# Side-chain replacements in a minibinder against a *Methanomethylophilus alvi* nuclease-domain protein

The surface covered by the binder comprised helices, strands and loops of a PD-(D/E)XK nuclease domain-containing protein from *Methanomethylophilus alvi*. It was chemically mixed, with methionine, leucine and tyrosine side chains lying among polar and charged ones. The binder was a 71-residue miniprotein of three helices.

Target sequence: MGLVDRGTVRVRMKEALVFSKLDTGEVSIYSLMAMSGYLKATYAGDGMYDISIPNMEVAGMVEGLLSTITPVSDRLFDDFNRAVLEGDADRMTDILQDILLNGSCMNLEEEYAYELILMTVMHSLTRRYDMKTECESGNGRTDIIMRPRDGGTVPMIFELKRSASEEDLEADADGAISQIHGRKYYMGMKGRVVLFGISFWVKVPKVKVEIVEI

Starting binder sequence: SEEVVEALEKTFLTAFQIYMVKIAEEPEKKGQYRELADKAFDLAQALVSGRATEEEIAELLEEYLEVLAEL

Predicted structure:
Amino acid sequence: MGLVDRGTVRVRMKEALVFSKLDTGEVSIYSLMAMSGYLKATYAGDGMYDISIPNMEVAGMVEGLLSTITPVSDRLFDDFNRAVLEGDADRMTDILQDILLNGSCMNLEEEYAYELILMTVMHSLTRRYDMKTECESGNGRTDIIMRPRDGGTVPMIFELKRSASEEDLEADADGAISQIHGRKYYMGMKGRVVLFGISFWVKVPKVKVEIVEI
Amino acid sequence: SEEVVEALEKTFLTAFQIYMVKIAEEPEKKGQYRELADKAFDLAQALVSGRATEEEIAELLEEYLEVLAEL
């Protein structure tokens, strides 16, 4: 409300991120929204930043995004992540299907959509894992590597493929696992590693899992 | 507090999602948007892990802001 009404707010970013001082204050939350790229942040010297809404169309988008941030989908994400940790490919397939069908709150653009969805859904697993993507490609296949932060669990590797048809889903999921082996994405890992091949045809997924010992 | 960490996490996860969409919309800036997306996701991960100090978070934030300023 204040930033929309006033146009510009000046903040010290390091103080805005001191956790003991972030409990309250509309200014702190607008500083965080500027970090999201929706707001303009201009350095004003001395560690201070001027934060503003660049135009009224962006203001409408910011208000819309604030209203769509909700924990309603958390149950689907928690259920998917439980299935991931259990290596339950059939349950992962079923839940991912539900996520894709109910993804009106997620932008499902062609490029990067499936990688973005999985990174978003599995974000809470980063309490225990460091998540990295290995390559940037404008044209399709993406990899996600989850390395445990502690020694209490095992690494996970995800390879994604887009299928040309529903009939190709099974073979493409198997092909995704074969690519993990061919590229040796687990090089440098020791012990048990879980491999996931995930294929997608539009909103229909297929998950395959393989557990390997390195 | 936990509420503050959750708000920060959601902010940077949202930023990650925005930049991934912007890559599709402005492919000529793909490298810049990918770097911003990666740093936003790294910030969200550091917050979720519970292991990063406030100083480490501030350093990650400064790196993020430096890249953002080049945009």

All structures and effects on binding were computed, not measured, and each outcome reflected how a predicted interface was assessed. Every candidate was built from, and compared with, the best design at that point, called the parent.

## 1. I23M/A58E

The replacements I23M/A58E were made to the starting design, and the predicted outcome was improved binding. The starting design could not be placed reliably on the target. In the candidate, binder M23 in helix 1 lay against target Y112, while binder E58 in helix 3 made no lasting contact. Methionine's flexible, sulfur-bearing side chain suits an aromatic ring, but neither replacement was tested alone. This candidate became the parent.

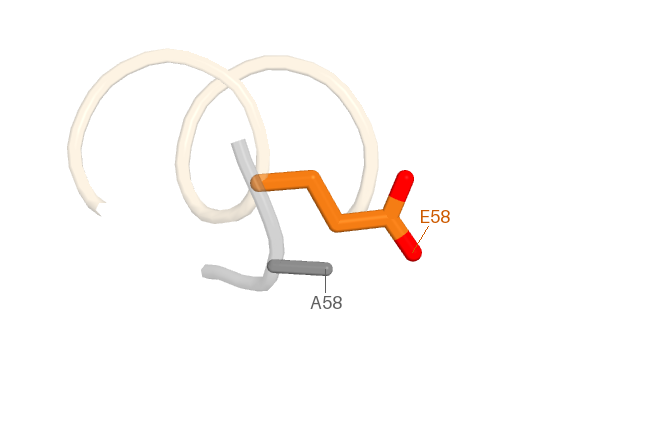
Close-up of A58E, with no target residue near enough to draw; close-ups show the old side chain in gray, the new one in orange and target residues in blue. The close-ups each come from a single predicted structure, whose polar contacts are dashed; the text follows the consensus of the predictions, so the two can differ.

## 2. L65V

The binder bearing L65V was predicted to perform like the parent. Leucine at this helix 3 position had no consistent partner, whereas valine rested on target L17. The pose moved, bringing binder L8 onto target L22 and binder E54 and I57 onto target F19. These additions brought no evident advantage, and the parent was kept.

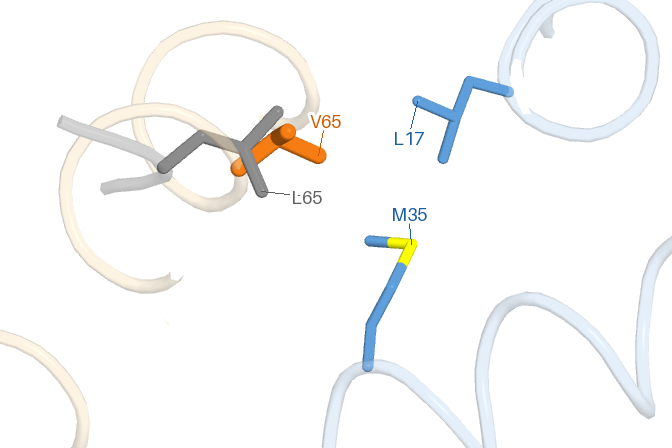
Binder replacement L65V with target L17 and M35.

## 3. L8F

Built from the parent, the L8F candidate was computed to be the weaker binder. Binder L8 in helix 1 had only grazed target L32, and with phenylalanine there the binder could no longer be placed reliably. The larger, rigid ring may have been hard to accommodate. Leucine was retained.

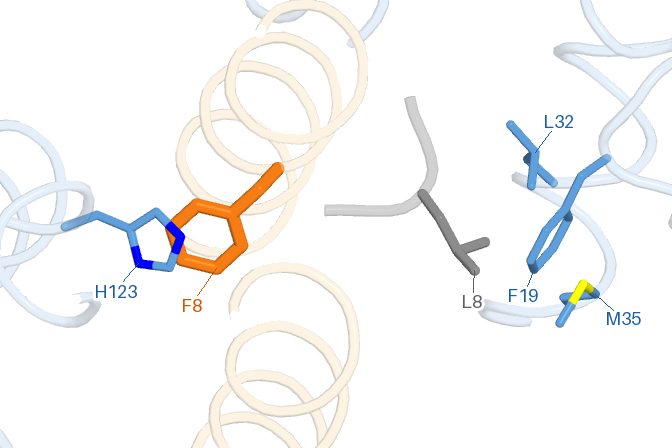
L8F, laid onto the parent's pose, with target F19, L32, M35 and H123.

## 4. E9S

Introducing E9S left predicted binding about the same. Both glutamate and serine at this helix 1 position hydrogen-bonded to target H123, so the charge appeared dispensable. In an altered pose, binder R51 also met target R149 and binder Y64 met target M35. The replacement was not carried forward.

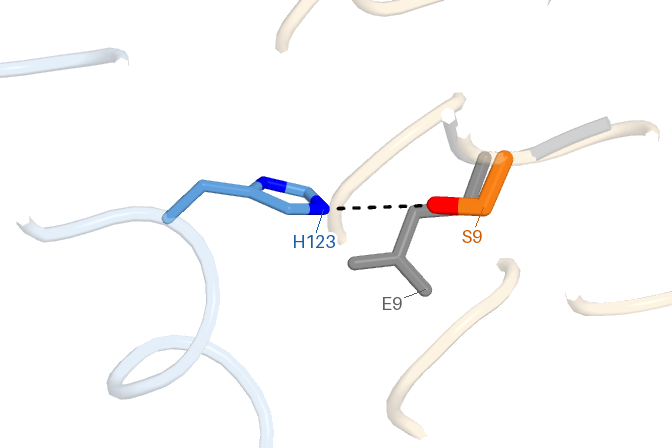
E9S with target H123.

## 5. A15Q

The candidate bearing A15Q outperformed the parent in the prediction. Alanine in helix 1 had lain against target Y38, while glutamine leaned on and hydrogen-bonded to S36 in a target loop. An amide can pair with a polar partner as a methyl group cannot, which may have helped in this background. The binder also resettled, setting its R51 against target R149 and its E62 against target M13. A15Q was adopted.

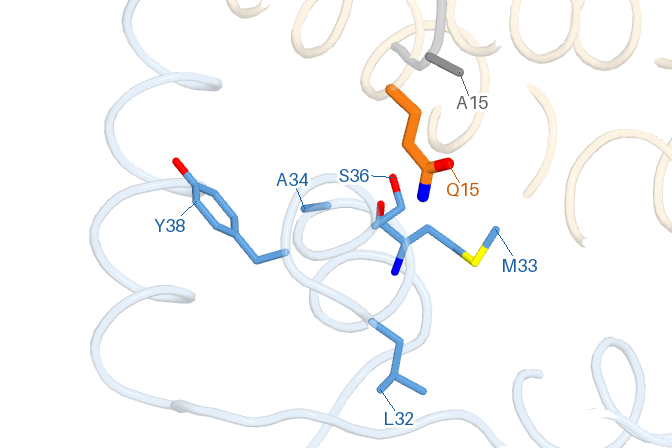
A15Q with target L32, M33, A34, S36 and Y38.

## 6. V4E/A24G

The V4E/A24G candidate was modelled as a stronger binder than its parent. Binder V4 had rested on target K21, but E4 only brushed target T24. Further along helix 1, glycine kept just a trace of the contact that alanine had made with target E110. These lighter contacts did not explain the gain, and the two effects could not be separated. Both replacements passed into the parent.

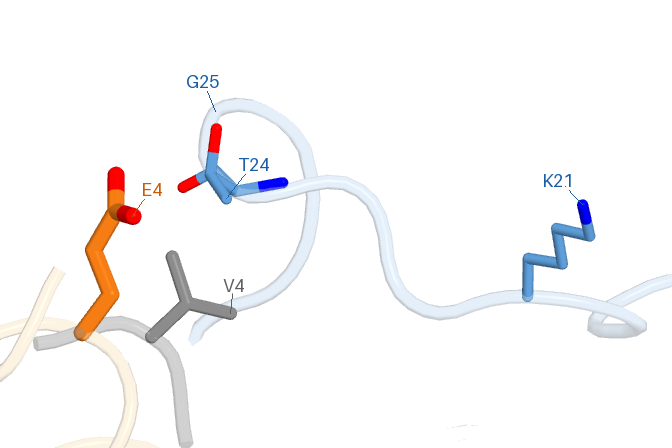
V4E with target K21, T24 and G25.

## 7. T11I

T11I was introduced, and predicted binding declined. Threonine in helix 1 had sat against target L32, but isoleucine found no stable partner, and binder K30 lost its contact with target Y112. A more hydrophobic side chain thus did not ensure better packing, even beside a leucine. The parent was unchanged.

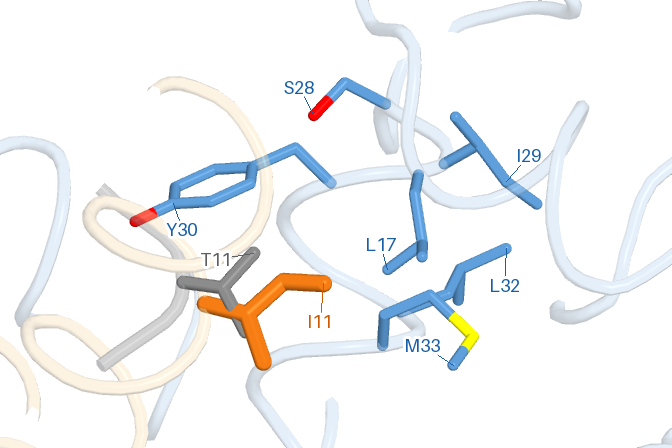
T11I with target L17, S28, I29, Y30, L32 and M33.

## 8. A44S

The binder carrying A44S was predicted to outperform the parent. Alanine in helix 2 had scarcely reached target H123, whereas serine both lay against it and hydrogen-bonded to it. Binder F41 also gained contact with this histidine, while binder E9 lost its hydrogen bond to it and binder V48 its packing. A small hydroxyl-bearing side chain probably engaged the histidine while leaving room for the phenylalanine. This candidate became the parent.

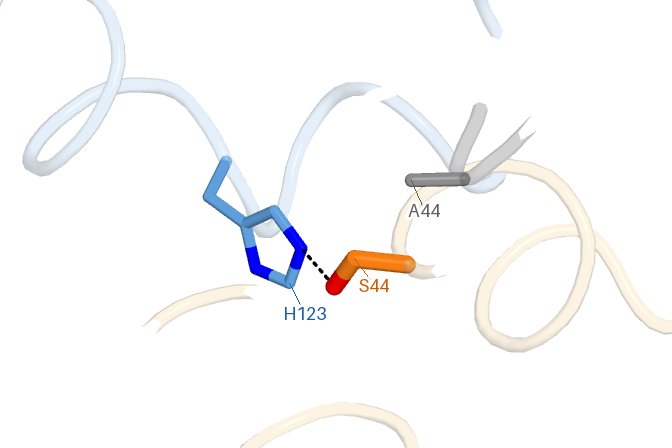
A44S with target H123.

## 9. E9L/F41M

The E9L/F41M candidate was computed to be a far weaker binder than the parent. Binder E9 no longer had a regular partner, and L9 settled against target H123 and S124. Binder F41 in helix 2 had spanned target M119, H123, T126 and M131, and methionine kept all but T126.

The pose also changed. Binder L13 left target H123 for F77 and T120, and binder F16 left target L116 and M119 for T120. This disturbed packing may have caused the loss, although the candidate alone could not assign it to either replacement. Both were discarded.

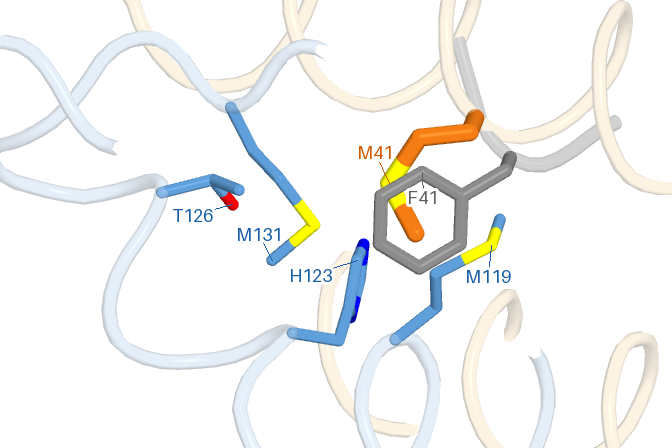
F41M with target M119, H123, T126 and M131.

## 10. R34K/S44Y

The pair R34K/S44Y brought a decline in predicted binding. Lysine preserved arginine's salt bridge with target E115 and hydrogen bond to target T133. Tyrosine likewise preserved serine's interactions with target H123 and also reached target T126.

However, the binder moved. Its A7 and L8 gained contacts around target A34, while its F41 lost target H123 and its Q45 lost a hydrogen bond to target R149. Crowding by tyrosine was a plausible cause, but a cost from lysine could not be excluded. The parent was kept.

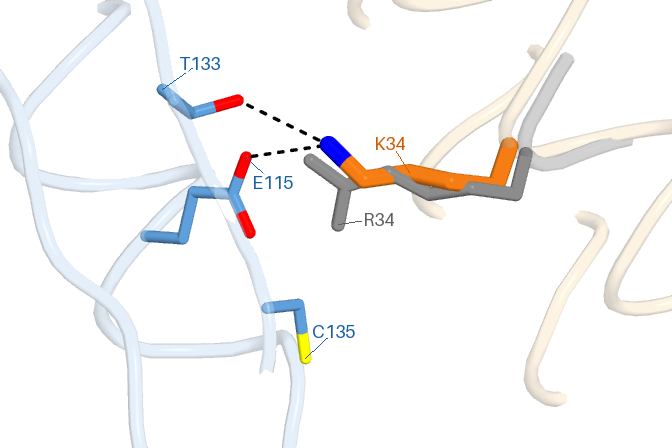
R34K with target E115, T133 and C135.

## 11. F16Y

The candidate bearing F16Y roughly matched the parent in predicted binding. Either ring at this helix 1 position lay across target L116 and M119. These nonpolar partners apparently accepted the added hydroxyl without making use of it. Phenylalanine stayed.

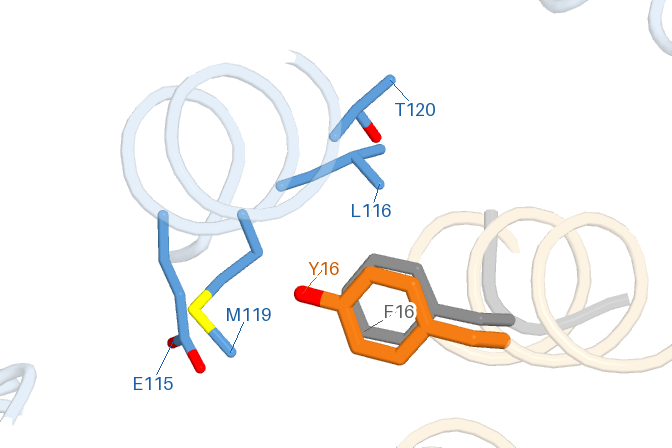
F16Y with target E115, L116, M119 and T120.

## 12. L13Y

Derived from the same parent, L13Y was predicted to be much the weaker binder. Tyrosine in helix 1 kept leucine's contact with target H123 and added a hydrogen bond to the backbone of target M119. The binder was repositioned and gained other contacts, including a salt bridge from its K30 to target E110. Yet binder F41 parted from target H123 and T126, and binder R34 lost its hydrogen bond to target T133. The larger ring probably displaced helix 2 from a more favorable fit, and leucine was retained.

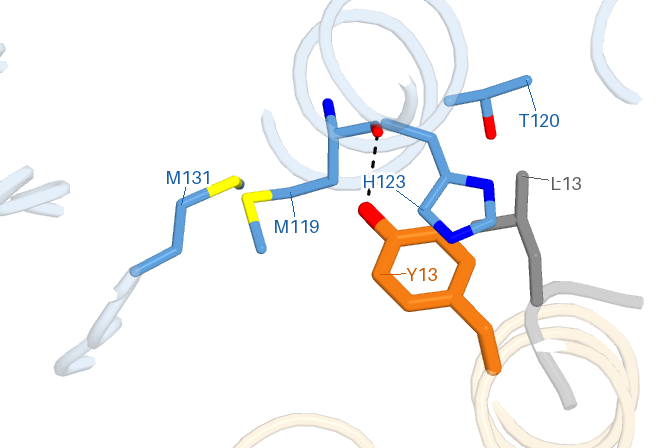
L13Y with target M119, T120, H123 and M131.

## 13. S49E/L65E

When S49E/L65E was introduced, predicted binding fell sharply. Binder S49 in helix 2 had rested against target R149, while glutamate formed a salt bridge with target R127. Binder L65 by then lay on target Y49, and glutamate there only skimmed target M13.

Despite some new contacts in the changed pose, binder Q45 lost its hydrogen bond to target R149, and binder R51 its salt bridge with target D150. Either the disrupted polar network or the lost nonpolar contact could have been responsible. Neither replacement was kept.

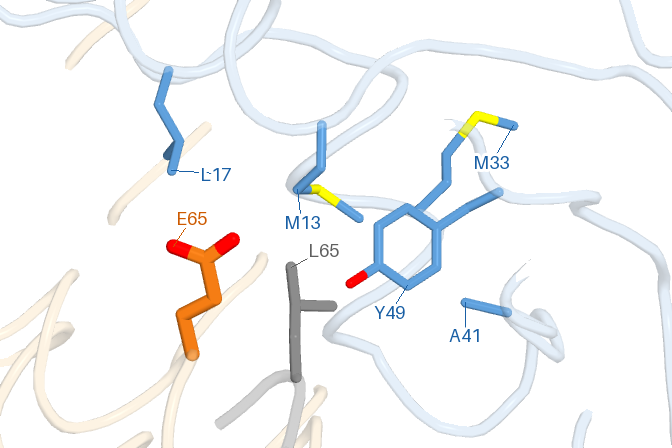
Binder replacement L65E with target M13, L17, M33, A41 and Y49.

## 14. E9L

The binder bearing E9L alone underperformed the parent in the prediction. Leucine made glancing contact with target H123, where glutamate had held no lasting contact, and binder V48 returned to that histidine. The contacts offered no clear explanation. The decline was smaller than for E9L/F41M, suggesting that F41M had added to the loss in that pair. The parent was retained.

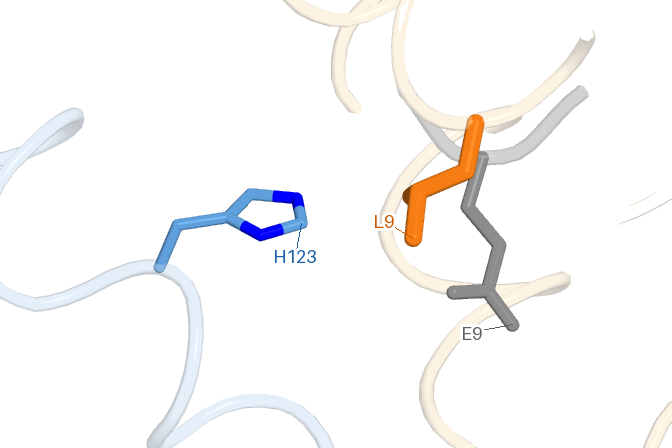
E9L with target H123.

## 15. E4V

The E4V candidate, which restored the starting residue, was computed to bind neither more strongly nor more weakly than the parent. Glutamate had no persistent partner, whereas valine touched target L22. Binder E54 also gained a hydrogen bond to the backbone of target S20, and binder L65 met target M35. The result hinted that A24G had mattered more in candidate 6, although the background had since changed. Glutamate remained.

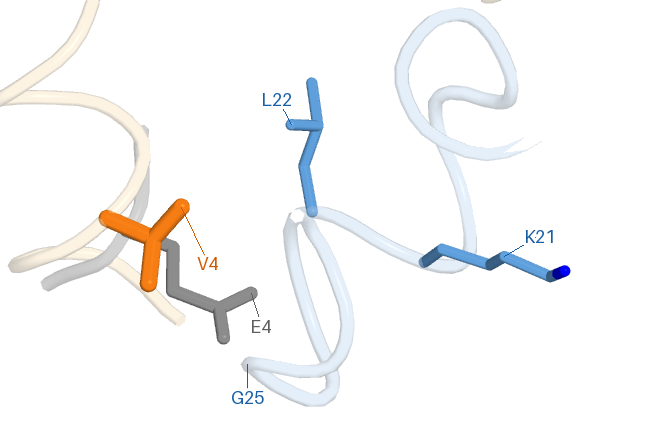
E4V with target K21, L22 and G25.

## 16. Q15A

The reversion Q15A produced essentially no change in predicted binding. Glutamine had lain against target S36, which alanine hardly reached. The hydrogen bond seen in candidate 5 was already absent from this parent, which may explain why glutamine had become dispensable. The parent, with Q15, was kept.

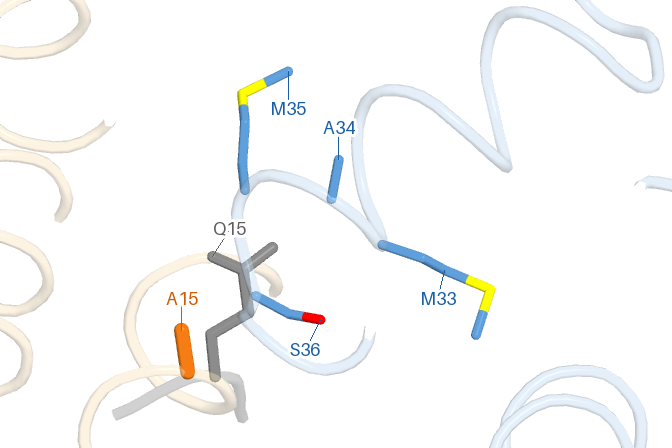
Q15A with target M33, A34, M35 and S36.

## 17. Q17Y/V48Y

The candidate carrying Q17Y/V48Y was predicted to fall far short of the parent. Binder Y17 in helix 1 kept glutamine's contact with target L116 and hydrogen bond to target T120, and extended to target L65 and I69. Binder Y48 in helix 2 kept valine's contact with target R127, hydrogen-bonded to it through the backbone, and reached target H123 and S124.

The binder shifted, gaining helix 1 contacts with target L32 and S36, while its M20 lost target E115. The added bulk may have forced a poorer overall fit, although neither tyrosine was tested alone. Both were rejected.

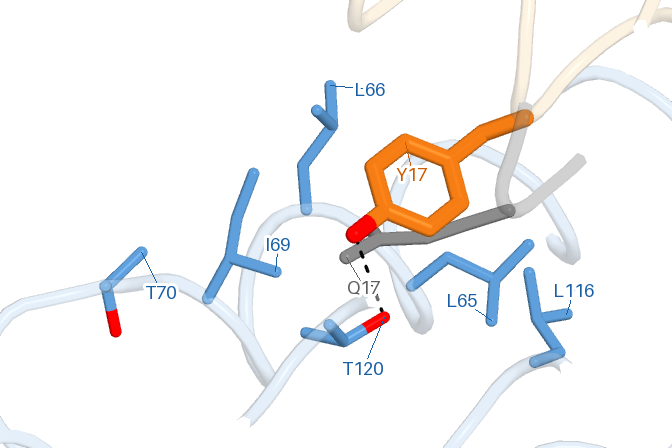
Q17Y with target L65, L66, I69, T70, L116 and T120.

## 18. Y64A

Built from the parent, the Y64A candidate was modelled as the weaker binder. Neither residue at this helix 3 position held a consistent target contact. Elsewhere, binder Y19 and L68 met target S36, and binder K30 hydrogen-bonded to target Y112. These gains did not account for the decline; tyrosine may instead have supported the binder's own fold. It was retained.

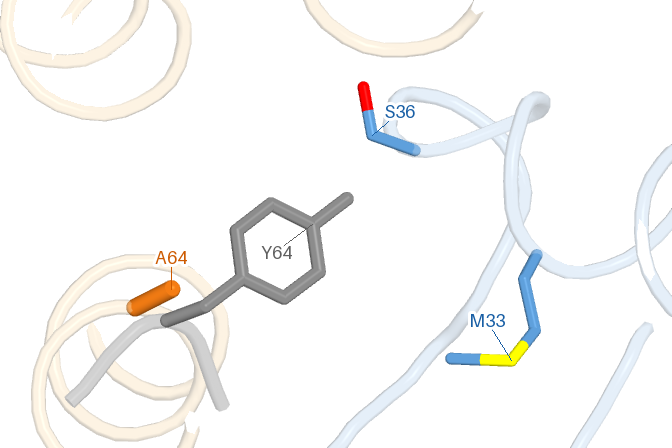
Y64A with target M33 and S36.

## The resulting design and the target's preferences

The best design was candidate 8, which carried V4E/A15Q/I23M/A24G/A44S/A58E. It was predicted to bind far better than the starting design, and its interface was modelled with confidence.

Final binder sequence: SEEEVEALEKTFLTQFQIYMVKMGEEPEKKGQYRELADKAFDLSQALVSGRATEEEIEELLEEYLEVLAEL

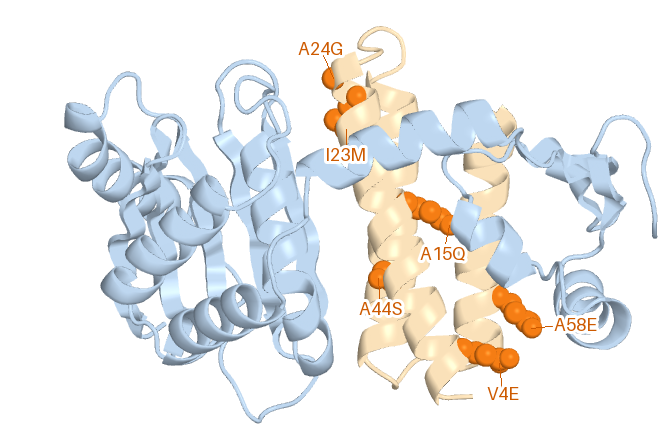
The whole final complex, with the target in pale blue, the binder in pale orange and side chains that differ from the start as orange spheres.

The predictions favored a close fit along the target helix running from E115 to R127. Target H123 was best served by leucine at binder position 13, phenylalanine at 41 and a small hydrogen-bonding serine at 44. Binder position 16 accepted either phenylalanine or tyrosine against target L116 and M119. Beside it, binder Q17 offered an amide to target T120, and binder M20 and M23 gave nonpolar cover to target Y112.

Around this center, the favored design placed complementary polar groups: binder R34 with target E115 and T133, binder D42 with target K132, binder Q45 with target R149, and binder R51 with target D150. In helix 3, nonpolar binder L65, L68 and A69 lay on target strand residues Y49, A41 and T42, respectively. Most of these pairings were not tested individually.

The predictions disfavored tyrosine at binder position 13, the more hydrophobic replacements L8F, E9L and T11I, and removal of the ring at 64. On evidence from paired replacements only, they also argued against methionine at 41, tyrosine at 17, 44 or 48, and glutamate at 49 or 65. Overall, they favored preserving the fit around target H123 and the adjoining polar network over adding bulk to reach further contacts.